Changing an antibody against a DUF4258 domain-containing protein

The target is a DUF4258 domain-containing protein from Duganella, possibly a single domain of it: MIYISKRGWQHILKHHTGTQMQGSRKKSTFNANEDLVQLINLASQHPPLGKIRNHLVRVFDAGHPVGINRRTGQPTTLVTVLTRLNGELVTMFPGTP

The starting antibody Fv, numbered sequentially along each chain, is: VH: QVQLVQSGAEVKKPGSSVKVSCKASGGSIDDFGLSWVRQAPGQGLEWMGWIDPLHDLTNYAQKFQGRVIITADESSNTAYMELNSLKSEDTAVYYCAKAMNDDDPTGRIDLARALDIWGQGTMVTVSS VL: DIVLTQTPLSLPVSLGDQASISCRSSQSLVDIFGENALHWYLQKPGQSPKLLIYKVSNRASGVPDRFSGSGSGTDFTLKISRVEAEDLGVYFCSQNFFPFGMTFGAGTKLELK

All structures and binding effects here are computed estimates that only experiments could confirm.

What happens when the first trial makes heavy-chain G107S and I109L, both in CDR-H3? The predicted effect is neutral. Serine loses the backbone hydrogen bond that glycine makes to target T76, while leucine keeps isoleucine's contact with target T96 and adds V59 and L78. The loss and the greasy gain may cancel. The starting design remains the current lead.

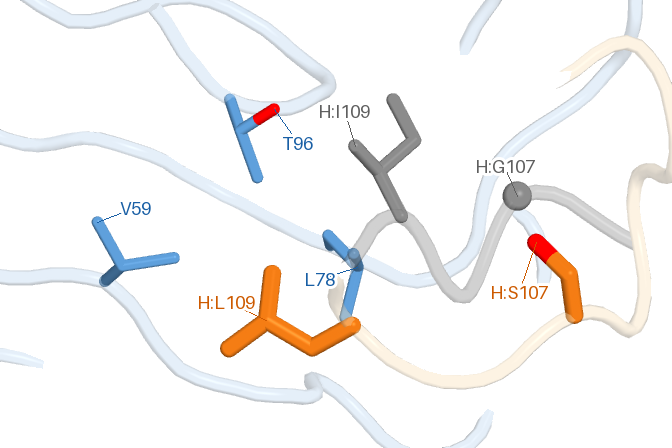
Heavy-chain I109L and G107S near target V59, L78 and T96, with the old binder overlaid on the new pose (old side chains gray, new orange, target blue). In every panel, a dashed line is a polar contact in that particular model; some don't hold up in repeat predictions, and the text doesn't count them.

Does side-chain shape matter in heavy-chain L111I, in the same loop? The predicted effect is negligible, and the mutation is dropped. Leucine rests against target T96, whereas isoleucine only grazes T96 and L49, so that snugger fit seems to count for little.

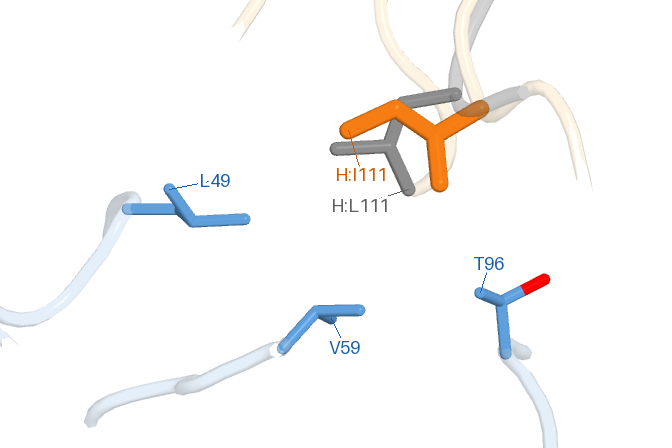
Heavy-chain L111I with target L49, V59 and T96.

How about adding two charges, heavy-chain N59R in CDR-H2 and G107D? The predicted effect is strongly negative, and the complex can no longer be modelled reliably. In the current lead, the asparagine lies against target I52 and the glycine bonds to target T76. Arginine may be unwelcome beside a hydrophobic residue, or aspartate may crowd its site; this trial cannot say which.

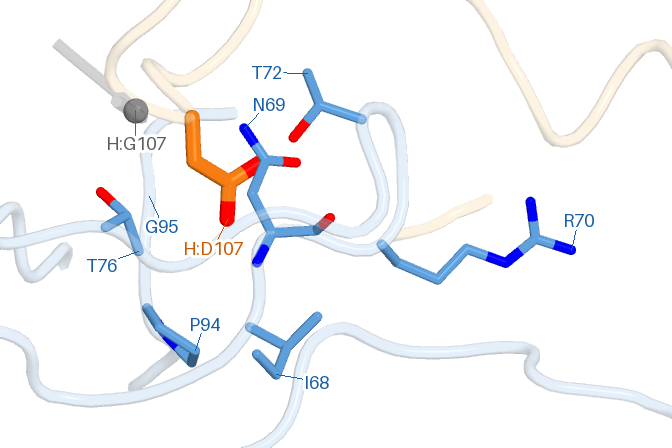
Heavy-chain G107D near target N69, R70 and T76, overlaid on the earlier design's pose.

What follows from heavy-chain D52F, L54I and R113E together with light-chain F100H in CDR-L3? Their predicted effect is strongly negative, with no dependable binding arrangement. Heavy-chain D52 normally forms a salt bridge with target R71, and heavy-chain L54 lies along target R70 and R71. Heavy-chain R113 sits near the like charge of target R71 but hydrogen-bonds to target T96 and P97. Light-chain F100 covers a patch including target L49, I52 and V57. Any of these changes could be responsible.

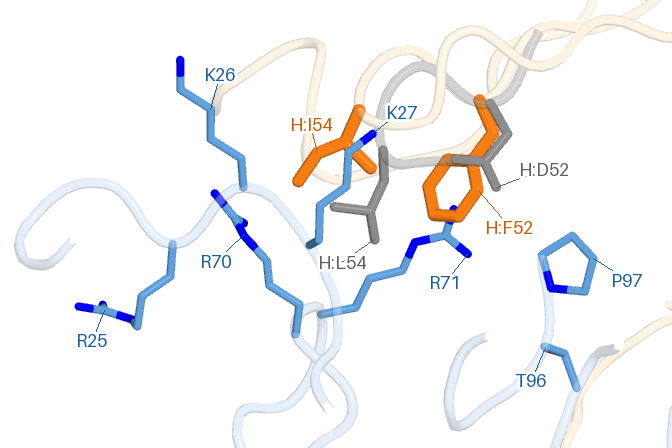
Heavy-chain L54I and D52F near target K27, R70 and R71, overlaid on the earlier design's pose.

Can CDR-H2 accommodate heavy-chain L54N and D56Y? The predicted effect is neutral. Asparagine loses leucine's contact with target R71 but hydrogen-bonds to the backbone of target K26 and S28. Tyrosine gives up the salt bridge to target K27, instead hydrogen-bonding to K27 and H15 and touching H11. One polar network appears to substitute for another, and the current lead stays.

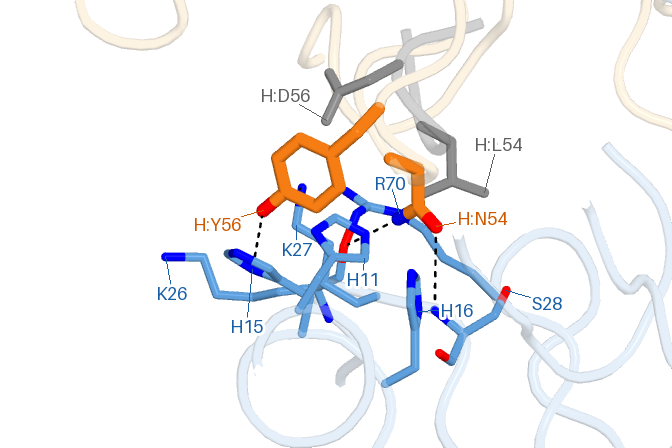
Heavy-chain L54N and D56Y with target H11, H15, K26, K27 and S28.

What does light-chain F98Q do in CDR-L3? Its predicted effect is positive, and this variant becomes the current lead. Phenylalanine only brushes target P97, and glutamine makes no lasting contact. The gains are in CDR-H2: heavy-chain P53 and D56 engage target R25 through a backbone hydrogen bond and a salt bridge, and heavy-chain N59 bonds to the backbone of target R53. Removing the ring may let the antibody settle differently.

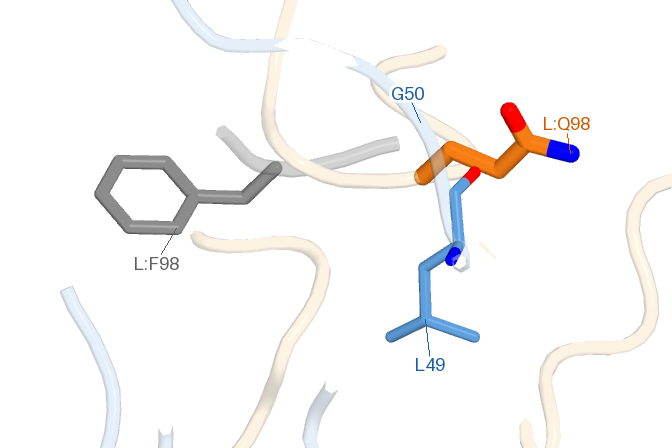
Light-chain F98Q near target L49 and G50, with the old binder overlaid on the new pose.

Now what of heavy-chain P53L, L54V and L57S in CDR-H2, with light-chain F33Y in CDR-L1? Here the predicted effect is strongly negative, and the model finds no trustworthy placement. The proline holds the new bond to target R25, the first leucine meets target K27, R70 and R71, the second covers target F93 and P97, and the phenylalanine touches target L78. Lost loop rigidity or hydrophobic cover could explain the result, but no mutation is isolated.

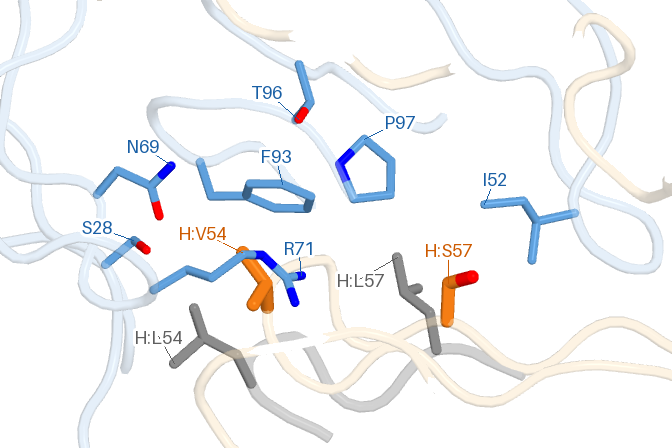
Heavy-chain L54V and L57S near target I52, R71, F93 and P97, overlaid on the earlier design's pose.

How do heavy-chain L54F and T58D fare in that loop? The pair has a negative predicted effect. Aspartate turns threonine's hydrogen bond with target R53 into a salt bridge, and heavy-chain E74 gains another with target R25. Yet phenylalanine touches only target R70, where leucine also reaches K27 and R71. The ring may fit poorly, and exposed salt bridges often repay little because water competes for the charges.

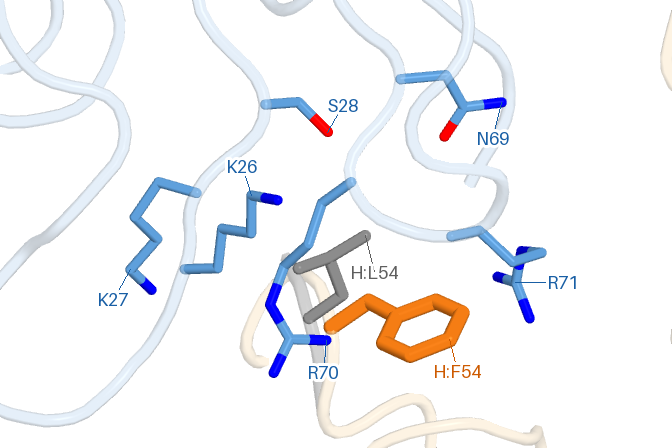
Heavy-chain L54F with target K27, R70 and R71.

Is one aromatic like another in heavy-chain W50Y, at the start of CDR-H2? The predicted effect is negative. Tryptophan presses against target P97, while tyrosine only skims P97 and R71, and heavy-chain N59 loses its bond to target R53. The broader indole probably fills this space better.

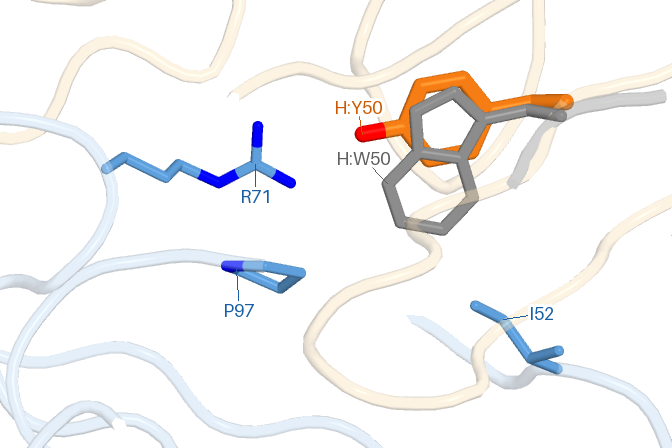
Heavy-chain W50Y with target I52, R71 and P97.

And heavy-chain W50F paired with L54N? This gives a strongly negative predicted effect, leaving the docking too uncertain to read. The replaced tryptophan contacts target P97, and the leucine target K27, R70 and R71. A smaller ring is again a suspect, though the asparagine, tolerated earlier alongside heavy-chain D56Y, now lacks that partner.

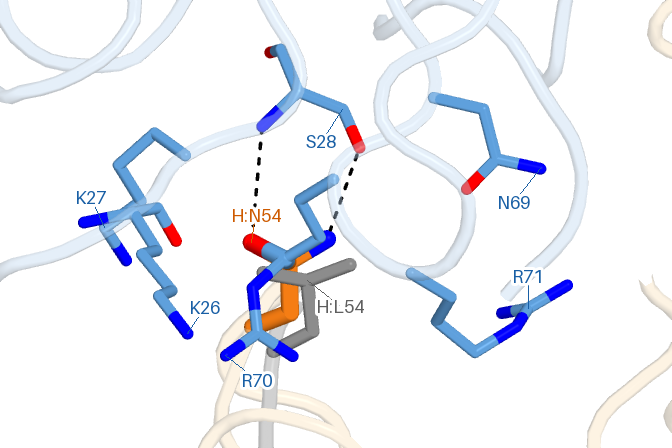
Heavy-chain L54N with target K26, K27, S28 and R70.

What comes of heavy-chain T58E and G107F with light-chain Q98V and F100V? The predicted effect is negative. Glutamate forms a salt bridge with target R53, phenylalanine spreads over target P75, T76 and T77, and light-chain V98 faintly touches target L49 and P97. But light-chain V100 keeps only target L49, losing G50, I52 and V57, and the heavy-chain P53 bond to target R25 disappears. These losses plausibly outweigh the additions.

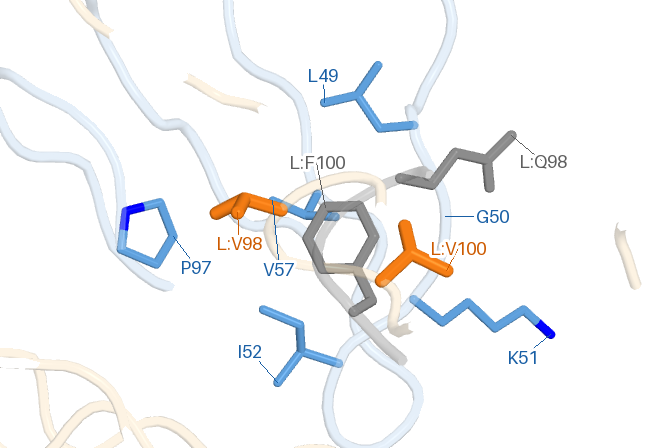
Light-chain F100V and Q98V with target L49, I52, V57 and P97.

What about heavy-chain G33D alone, in CDR-H1? Its predicted effect is strongly negative, with no credible model of the complex. Glycine sits just within reach of target R71, so an acid might seem a natural partner. However, heavy-chain D52 already pairs with that arginine, and another carboxylate may lack room or repel its neighbours.

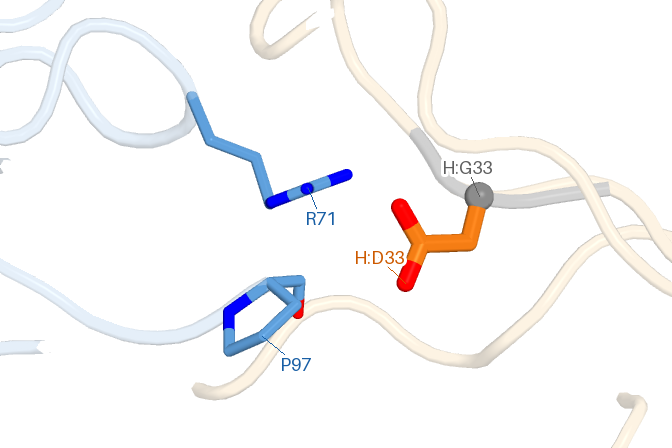
Heavy-chain G33D near target R71 and P97, overlaid on the earlier design's pose.

How does CDR-H3 respond to two prolines, heavy-chain D102P and I109P? The predicted effect is positive, and both join the current lead. The first proline, like the aspartate before it, only grazes the target around T72. The second settles against target L78, which isoleucine merely brushes, and light-chain F33 gains target V59. Heavy-chain W50 and N59 lose contacts with target P97 and R53, respectively. Proline restricts the backbone, so the benefit may come from holding this long loop in a suitable shape.

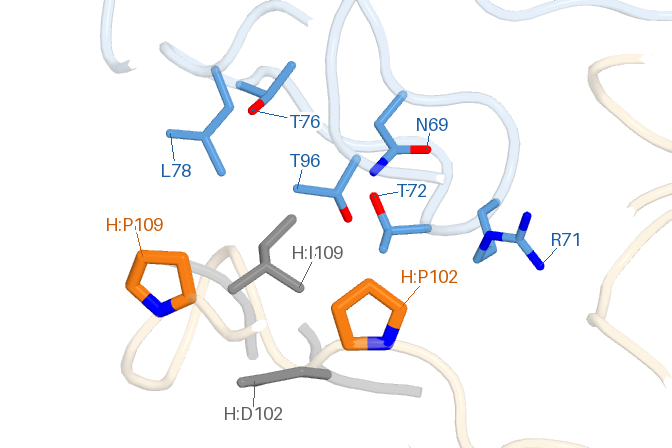
Heavy-chain I109P and D102P with target R71, T72, L78 and T96.

Does the neighbouring mutation, heavy-chain D110H, change anything? The predicted effect is neutral, so it is not kept. Both side chains have only marginal contact with target T96. Elsewhere, heavy-chain L54 gains contact with target K27 while heavy-chain D56 loses its salt bridge to target R25, perhaps an even trade.

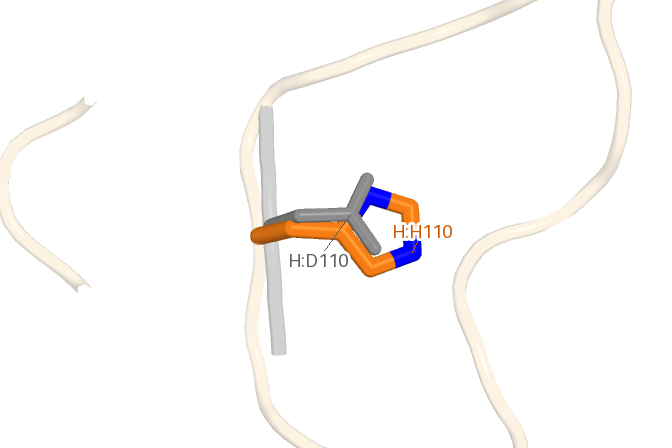
Heavy-chain D110H, with no target residue close enough to draw.

What results from heavy-chain G33S, D104E and T106S with light-chain I32K? Together they have a positive predicted effect and form the new current lead. Aspartate makes no steady contact, but the longer glutamate reaches target L78 and hydrogen-bonds to T96. The two serines only lightly touch target R71 and D61, and lysine preserves isoleucine's contact with target L49. Heavy-chain W50 now meets target I52 and P97, although heavy-chain R113 loses its bond to target T96 and light-chain F33 leaves target V59 and L78. Glutamate's reach is an appealing explanation, but it is not tested alone.

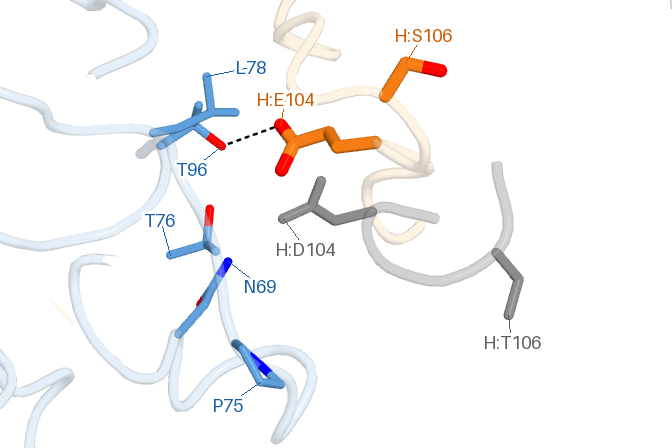
Heavy-chain D104E and T106S with target T76, L78 and T96.

Where do heavy-chain H55Y, E104W and R113Y with light-chain F100I take us? The predicted effect is strongly negative, and no reliable bound arrangement emerges. The histidine normally lies against target F93, the glutamate and arginine hydrogen-bond to target T96 and P97, and the phenylalanine covers target I52, V57 and P97. New aromatic rings could crowd the interface, or isoleucine could leave a gap; the causes cannot be separated.

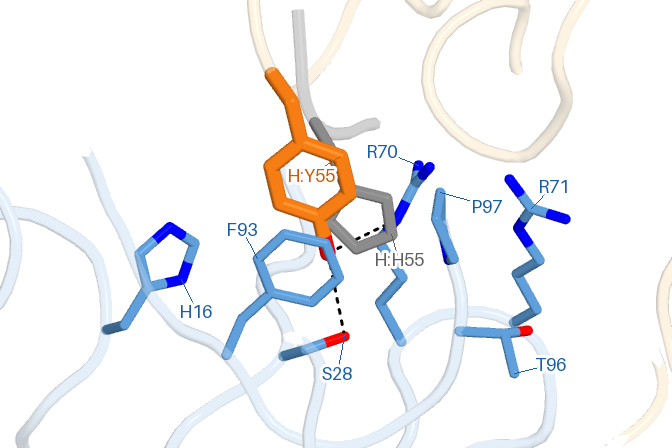
Heavy-chain H55Y near target R70, F93 and P97, overlaid on the earlier design's pose.

What if CDR-H3 takes heavy-chain M100Q, P102D, S106R and R108K? The predicted effect is neutral, leaving the current lead unchanged. The glutamine, arginine and lysine make no lasting target contact, and their predecessors make little or none. Aspartate retains proline's contact with target R71 and adds a hydrogen bond to N69, while heavy-chain E104 loses its bond to target T96 and heavy-chain R113 regains one. The proline at 102 is evidently dispensable in this combination.

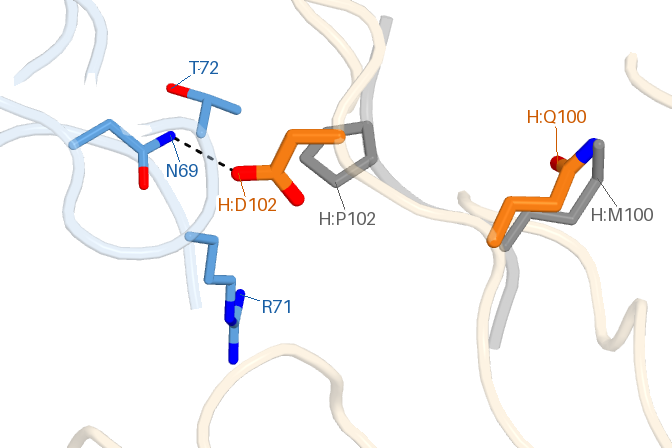
Heavy-chain P102D and M100Q with target N69, R71 and T72.

What does light-chain F100V do by itself? The predicted effect is negative. Phenylalanine spans target I52, V57 and P97, whereas valine reaches only G50. With this mutation isolated, the likely lesson is that valine is too small to cover the hydrophobic patch.

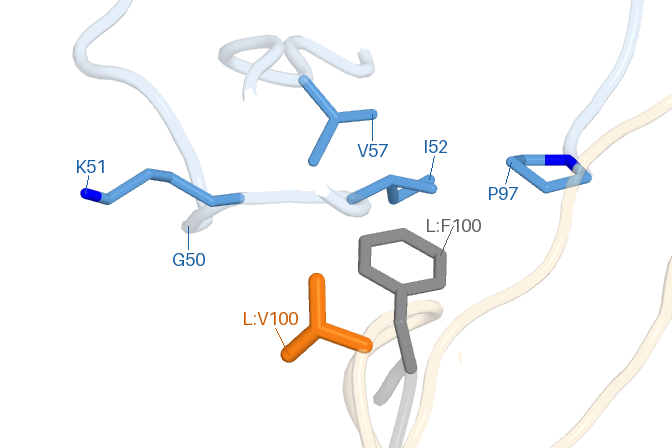
Light-chain F100V with target G50, I52, V57 and P97.

The best design overall is therefore the current lead, carrying heavy-chain G33S, D102P, D104E, T106S and I109P and light-chain I32K and F98Q. Its predicted effect relative to the start is strongly positive, though confidence in the modelled interface is only moderate.

Its sequence is: VH: QVQLVQSGAEVKKPGSSVKVSCKASGGSIDDFSLSWVRQAPGQGLEWMGWIDPLHDLTNYAQKFQGRVIITADESSNTAYMELNSLKSEDTAVYYCAKAMNPDEPSGRPDLARALDIWGQGTMVTVSS VL: DIVLTQTPLSLPVSLGDQASISCRSSQSLVDKFGENALHWYLQKPGQSPKLLIYKVSNRASGVPDRFSGSGSGTDFTLKISRVEAEDLGVYFCSQNFQPFGMTFGAGTKLELK

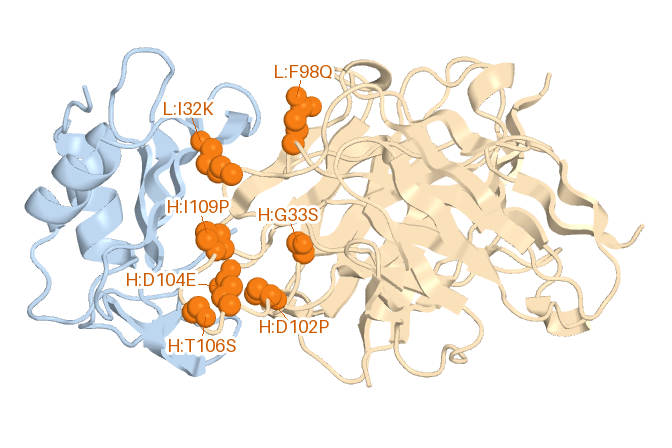
The final complex, with the target pale blue, the binder pale orange and side chains that differ from the start as orange spheres.

So what does this target want? The predictions favor large aromatics against its hydrophobic strand residue I52 and nearby P97, with single mutations supporting tryptophan at heavy-chain 50 and phenylalanine at light-chain 100. Heavy-chain L57 and H55 extend that cover to target L82 and F93. The target's basic loops are met by acids, heavy-chain D52 at target R71 and heavy-chain D30 and D56 at target R25, with heavy-chain L54 lying along target R70 and R71.

In CDR-H3, the favored combination places heavy-chain P109 and L111 against target V59, with heavy-chain E104 reaching target L78 and T96 and heavy-chain R113 bonding to the backbone of target P97, though their separate contributions remain uncertain. The predictions also favor glutamine over phenylalanine at light-chain 98, and glycine or serine at heavy-chain 33. They argue against aspartate at that position, against shrinking the two key aromatics, and against replacing several established contacts at once.